Designing a minibinder for a ParB/Srx family protein

The target is a ParB/Srx family N-terminal domain-containing protein from Bacillaceae.

Target sequence: MKIEIDYSGWKFYDDIVREYGDYYYYDYGVNTVYVDDIIGLSYEGVLSQEKLDRLSKSIKENGYYFKRYQDLHLVLMPNGFYSVCSGGNHRPYLAKKLGIKKIKCAMEILIPKNILTEEQIKKCEDIDPVNTDHPYFRQLCEEYNLLPKQMRVNLNYTL

Its site includes a tyrosine-rich strand (Y23 to Y26), loops around Q70, S86 and P129, and helices bearing K51, R54, H90 and R91.

The starting binder, 64 residues long: MLVPRRILVDYKGRRVLLQVDYDPATGRIARARLAFNNKPIPQEDLEALAEENRAELARDPDEP

Computed backbone of the complex, before any changes:
Amino acid sequence: MKIEIDYSGWKFYDDIVREYGDYYYYDYGVNTVYVDDIIGLSYEGVLSQEKLDRLSKSIKENGYYFKRYQDLHLVLMPNGFYSVCSGGNHRPYLAKKLGIKKIKCAMEILIPKNILTEEQIKKCEDIDPVNTDHPYFRQLCEEYNLLPKQMRVNLNYTL
Amino acid sequence: MLVPRRILVDYKGRRVLLQVDYDPATGRIARARLAFNNKPIPQEDLEALAEENRAELARDPDEP
């Protein structure tokens, strides 16, 4: 059975995030997400039939894998859905087609600046840019209910 | 054709996460932004970043 490229039903990252204006990304870390909650790809035309064929074969033979931080980046949006924001687009696409229910990813959480106070923005701007997992971002996510709806987490990252 | 990459790099004495539009045919970065706050990296810095991070930029997350 050949898995073909079909973008119907997908949204695309730039279209999705345009509604949030300016934002920060909180580096939540490696997490497991429900594939049904992934609604976006990076852009229309990002999929390659040759890559789908090779990756599909690998997943069927060896199972889904997540070995490196770059393998898949998903952004959790305030509405509770995810989009691919960079590379790894073939993974959620194939996961849906193959009936895989949950996959691991590097998860980032979108924090819209327009929901924050001026004081909160000033604190965020004072954080060293390398500290994208700074505890203050976690605090903001908790305050504004931006964390994943349920803790469906297997933190393989620490292993 | 440009492909997205999200990579950790050394930039101005700091380890930062970048969102990059990468050209695999030339090995060049067309544009980059800090992931943290989405601010653009100046164009004059992109050539050095591309050279310093060649292996990581070339790696395809969708290849087995």
């Amino acid at each position: 059975m050949k898995i073909e490229i079909d973008y119907s039903g997908w949204k695309f990252y730039d279209d999705i995030v345009r509604e949030y204006g300016d934002y920060y990304y909180y580096d939540y870390g490696v997490n497991t997400v429900y594939v049904d909650d992934i609604i976006g790809l990076s852009y229309e035309g990002v999929l390659s039939q040759e890559k789908l064929d090779r990756l599909s074969k690998s997943i069927k033979e060896n199972g889904y894998y997540f070995k490196r931080y770059q393998d898949l980046h998903l952004v959790l949006m305030p509405n509770g859905f995810y989009s691919v924001c960079s590379g790894g687009n073939h993974r959620p696409y194939l996961a849906k087609k193959l009936g895989i229910k949950k996959i691991k990813c590097a998860m980032e959480i979108l924090i819209p600046k327009n929901i924050l106070t001026e004081e909160q923005i000033k604190k965020c701007e004072d954080i060293d840019p390398v500290n994208t997992d700074h505890p203050y971002f976690r605090q903001l996510c908790e305050e504004y209910n931006l964390l994943p709806k349920q803790m469906r987490v297997n933190l393989n990252y620490t292993l | 054709m440009l492909v997205p990459r999200r990579i950790l790099v050394d930039y101005k004495g700091r380890r930062v996460l970048l969102q990059v539009d990468y050209d695999p045919a030339t090995g060049r970065i067309a544009r980059a932004r800090l992931a943290f706050n989405n601010k653009p990296i100046p164009q004059e810095d992109l050539e050095a970043l591309a050279e310093e991070n060649r292996a990581e930029l070339a790696r395809d997350p969708d290849e087995p």

All structures and outcomes here are computed, and none is a laboratory measurement. Each variant makes one edit to the reference, meaning the best design so far.

1. What does F36H do in a binder loop? Prediction: It strengthens binding. Histidine keeps phenylalanine's contacts with target Y24, T132 and F137 and its backbone pairing with Y25, while giving up P129. It adds a hydrogen bond to the Y25 backbone, so a ring that is also polar may suit this spot. F36H enters the reference.

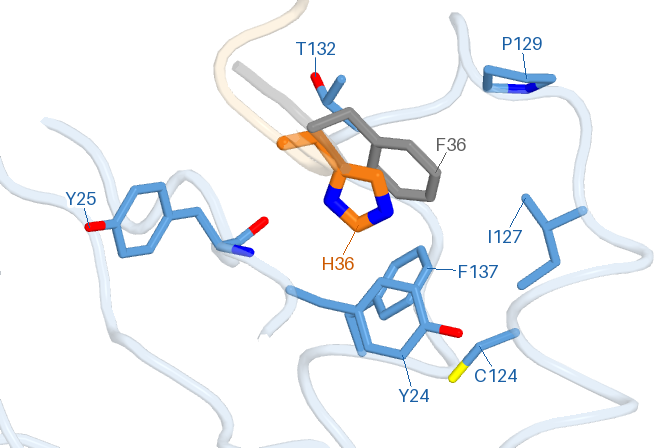
F36H near target Y24, Y25, T132 and F137, with the old side chain gray, the new one orange and target residues blue. Only one of the repeated predictions is pictured each time, with dashes for its possible hydrogen bonds; some don't hold up in repeat predictions, and the text doesn't count them.

2. How does P61L fare in the binder's tail? Prediction: It underperforms in silico. Leucine still meets target D71 and G87 and keeps the backbone hydrogen bond to R91, but loses G88, and the binder shifts. Proline's rigid ring may help shape the tail.

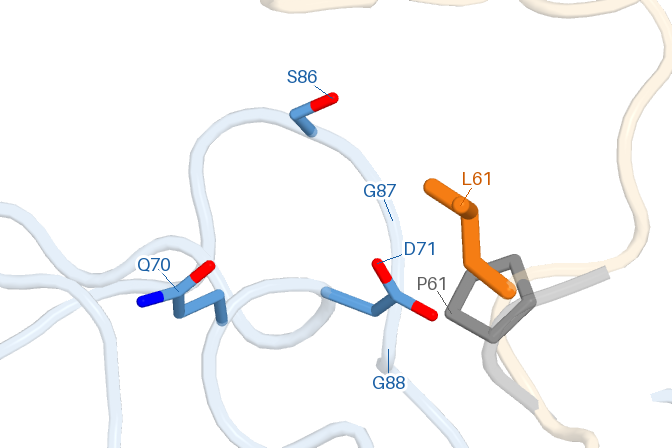
P61L beside target D71, G87 and G88.

3. What follows from I7V in the binder's first strand? Prediction: Binding is about the same. Isoleucine rests against target Q70, whereas the shorter valine only grazes it, suggesting that this contact matters little. The reference keeps isoleucine.

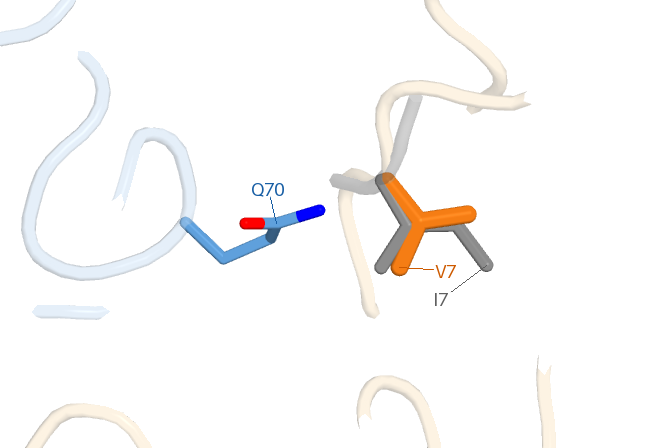
I7V beside target Q70.

4. And R6I, one position earlier? Prediction: It is expected to be a much weaker binder. Arginine lies along target H73, C85 and S86 and forms a salt bridge with E108. Isoleucine retains H73 and S86 but loses C85 and the bridge, probably for lack of reach and charge.

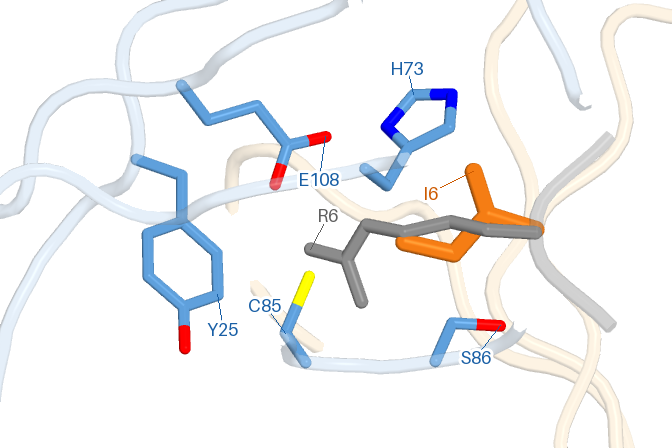
R6I among target H73, C85, S86 and E108.

5. What happens with D60F in the tail? Prediction: It comes out far behind. Aspartate forms a salt bridge with target K51, which a bulky, neutral ring cannot replace. The model no longer places the binder with confidence.

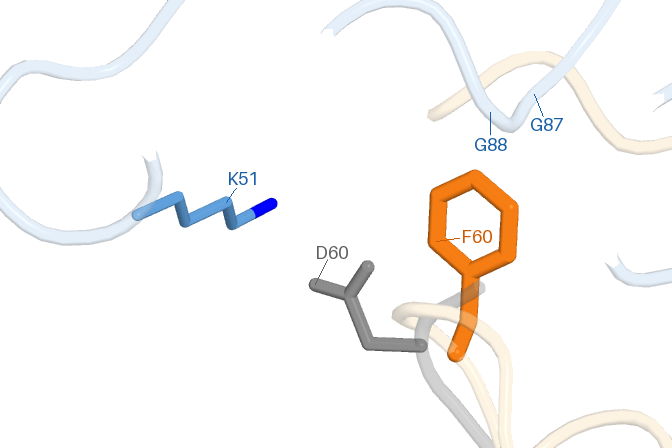
D60F laid onto the earlier pose, near target K51, G87 and G88.

6. How does D62N, also in the tail, compare? Prediction: A large loss. Aspartate nestles against target G88 and H90, hydrogen bonding to the H90 side chain and the backbone of N89 and H90. Asparagine is similar in size yet yields no reliable pose, suggesting that the negative charge matters.

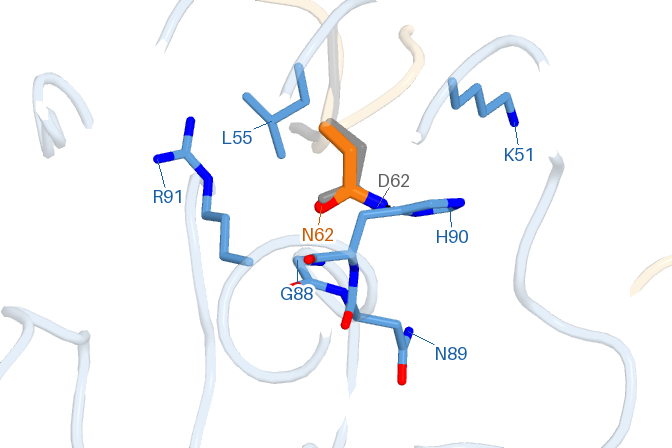
D62N near target G88, N89, H90 and R91.

7. What about D62E at the same position? Prediction: It weakens binding greatly. Glutamate keeps the charge but adds a carbon, and the binder's placement becomes uncertain. The hydrogen bonds to target N89 and H90 seem to need aspartate's length as well.

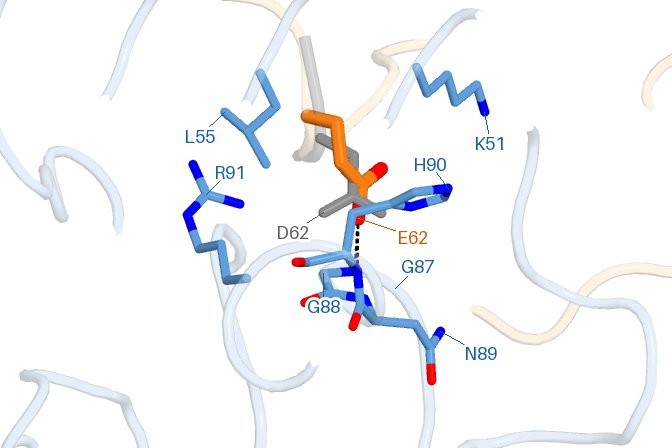
D62E near target G88, N89, H90 and R91.

8. Where does R6S leave the binder? Prediction: Behind the reference. Serine touches target H73 and adds a hydrogen bond to S86, but loses C85 and the E108 salt bridge. The new bond may explain why it suffers less than isoleucine.

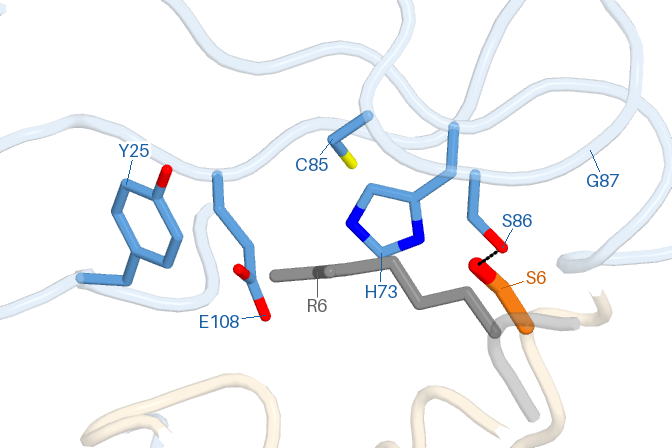
R6S among target H73, C85, S86 and E108.

9. What is the effect of A35G in a binder loop? Prediction: No clear change. Alanine only brushes target Y25 and E108, and glycine is equally marginal near Y25, P129 and T132. Nearby, binder H36 loses its backbone pairing with target Y25 while binder Q19 gains contact with that tyrosine, so the changes may offset each other. Alanine stays.

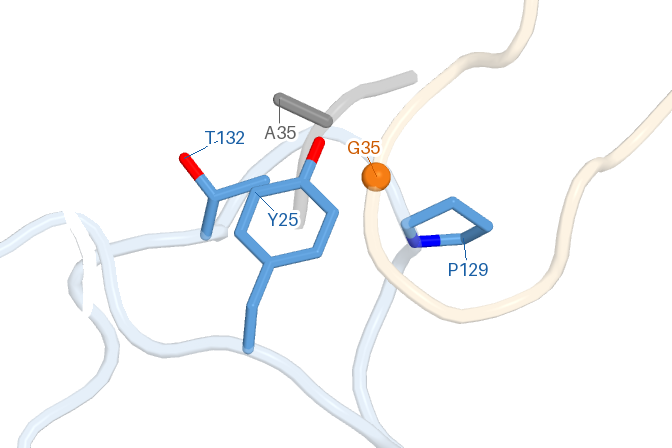
A35G near target Y25, P129 and T132, with the old binder laid onto the new pose.

10. How does D62G perform? Prediction: It underperforms badly in silico. Glycine removes the carboxylate that bonds to target N89 and H90, and no dependable pose emerges. Extra backbone flexibility may add to the cost.

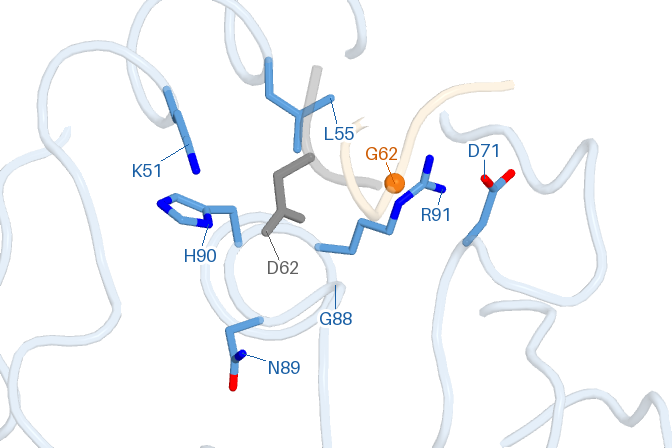
D62G laid onto the earlier pose, near target G88, N89 and H90.

11. What comes of H36S? Prediction: It is expected to be a weaker binder. Serine keeps the backbone pairing with target Y25 and contact with T132, and finds a hydrogen bond to the P129 backbone. However, it loses the extra bond to Y25 and is probably too small to reach the Y24 and F137 rings.

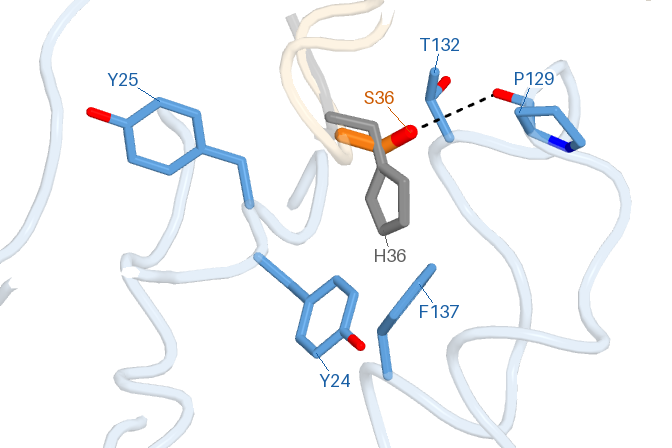
H36S among target Y24, Y25, P129, T132 and F137.

12. How does R6N measure up? Prediction: A loss. Asparagine contacts target H73 and S86 and hydrogen bonds to S86 through its side chain, though the backbone bond disappears. Like isoleucine and serine, it misses C85 and E108, which points to the value of a long, positive side chain.

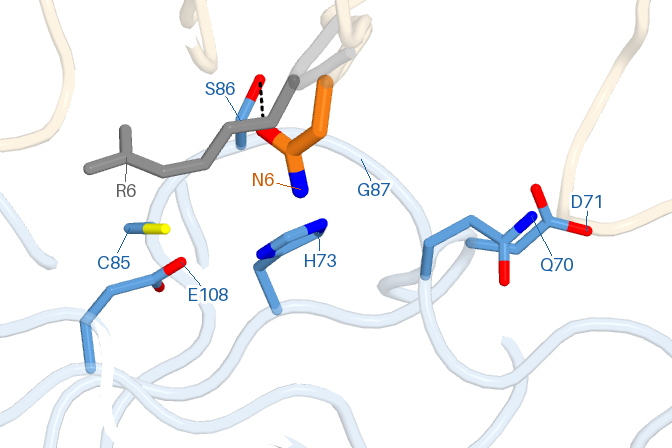
R6N among target H73, C85, S86 and E108.

13. What does E56D do in the binder's helix? Prediction: It comes out ahead. Both acids form a salt bridge with target R68 and lean against Q70, so the local contacts do not explain the gain. Elsewhere, binder Y11 and K39 pick up target V130 and P129 respectively, while some contact with S86 is lost. E56D joins F36H in the reference.

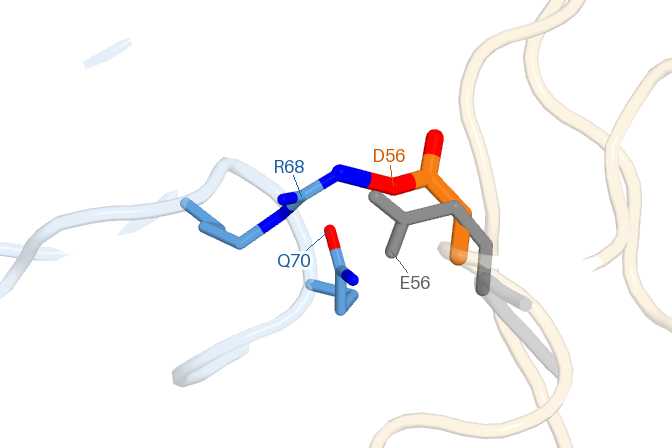
E56D beside target R68 and Q70.

14. What results from V16W in the binder's second strand? Prediction: It weakens binding sharply. Valine sits at the edge of contact with target V130 and T132. With tryptophan the model cannot settle on a pose, perhaps because the large ring crowds that loop.

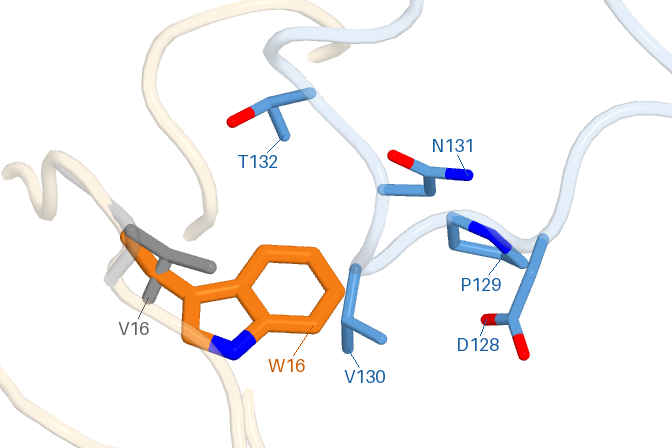
V16W laid onto the earlier pose, near target V130 and T132.

15. How does K39Y fare in a binder loop? Prediction: It outperforms the reference in silico. Lysine and tyrosine both touch target P129, but an aromatic face may suit the proline ring better. Binder N37 also gains a hydrogen bond to the P129 backbone, and binder L34 moves from target P129 to V130. K39Y is carried forward.

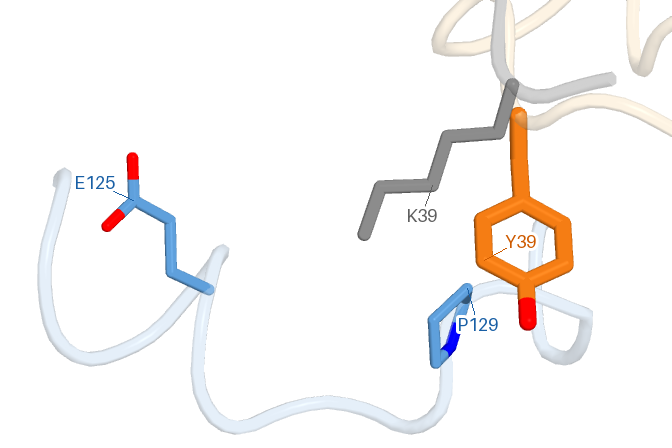
K39Y near target E125 and P129.

16. What happens with H36R? Prediction: A large loss. Arginine keeps the bonds to target Y25 and contacts with T132 and F137, even adding a hydrogen bond to the T132 backbone. Like serine, though, it loses Y24, and binder N37 lets go of the target's P129 backbone. A compact ring seems to fit best, although these changes may not explain so steep a drop.

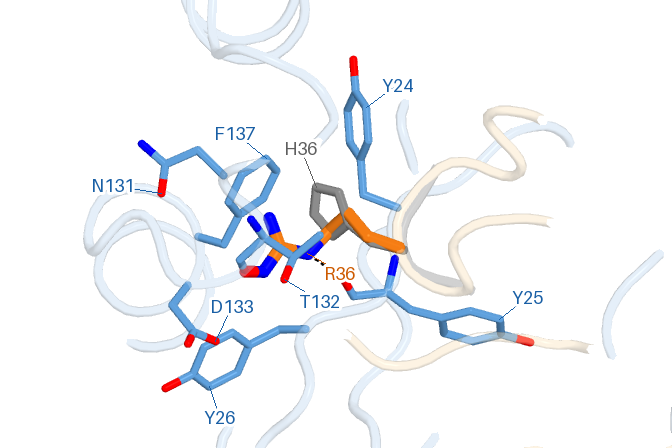
H36R among target Y24, Y25, T132 and F137.

17. Where does P61A land? Prediction: Far behind the reference. Proline fits against target D71, G87 and G88, whereas alanine leaves the pose unresolved. Together with the leucine variant, this suggests that proline supplies both a close fit and backbone restraint.

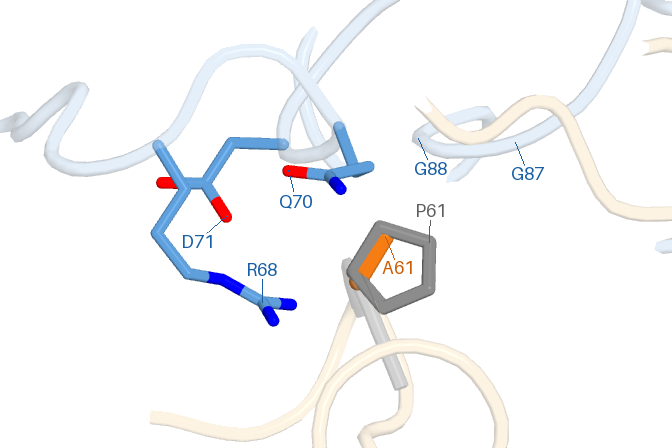
P61A near target D71, G87 and G88.

18. What does P4A do in the binder's first strand? Prediction: Binding is essentially unchanged. This proline has no consistent target contact in the reference, and alanine only skims target S86, so little seems to be at stake. Proline stays.

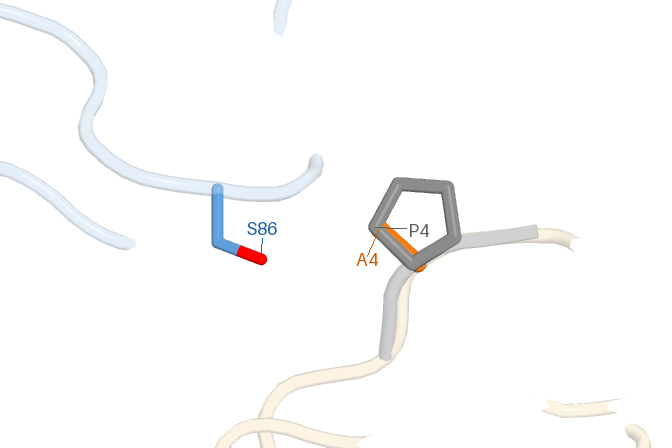
P4A beside target S86.

The best design is variant 15, which carries F36H, E56D and K39Y. It is expected to be a much stronger binder than the start, and its interface is modelled with confidence.

Final sequence: MLVPRRILVDYKGRRVLLQVDYDPATGRIARARLAHNNYPIPQEDLEALAEENRADLARDPDEP

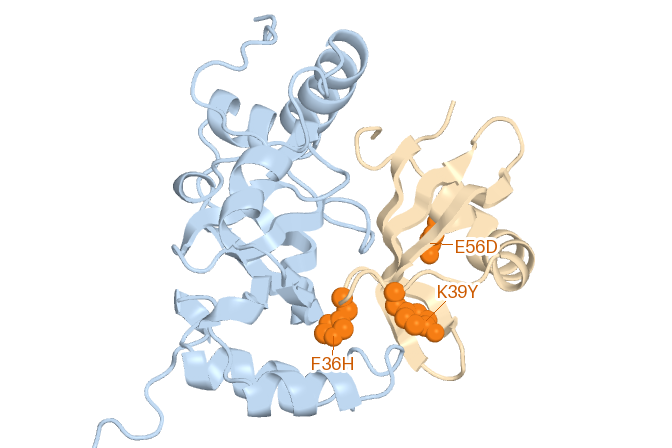
The final complex, with the target pale blue, the binder pale orange and side chains that differ from the start as orange spheres.

What does this target want from a binder? The predictions favor an acidic tail facing its basic patch: binder D60 pairs with target K51, P61 fits against G87 and G88, and D62 bonds to N89 and H90. At binder position 6 they favor arginine, which reaches target E108. Histidine is preferred at binder position 36, beside target Y24, Y25 and F137, as are tyrosine at 39 against target P129 and aspartate at 56 against target R68.

The predictions disfavor replacing binder R6, P61 or D62, even with a close relative in the case of D62. They also argue against phenylalanine at 60, tryptophan at 16, and serine or arginine at 36. Binder positions 4, 7 and 35 appear to tolerate the small trims tried.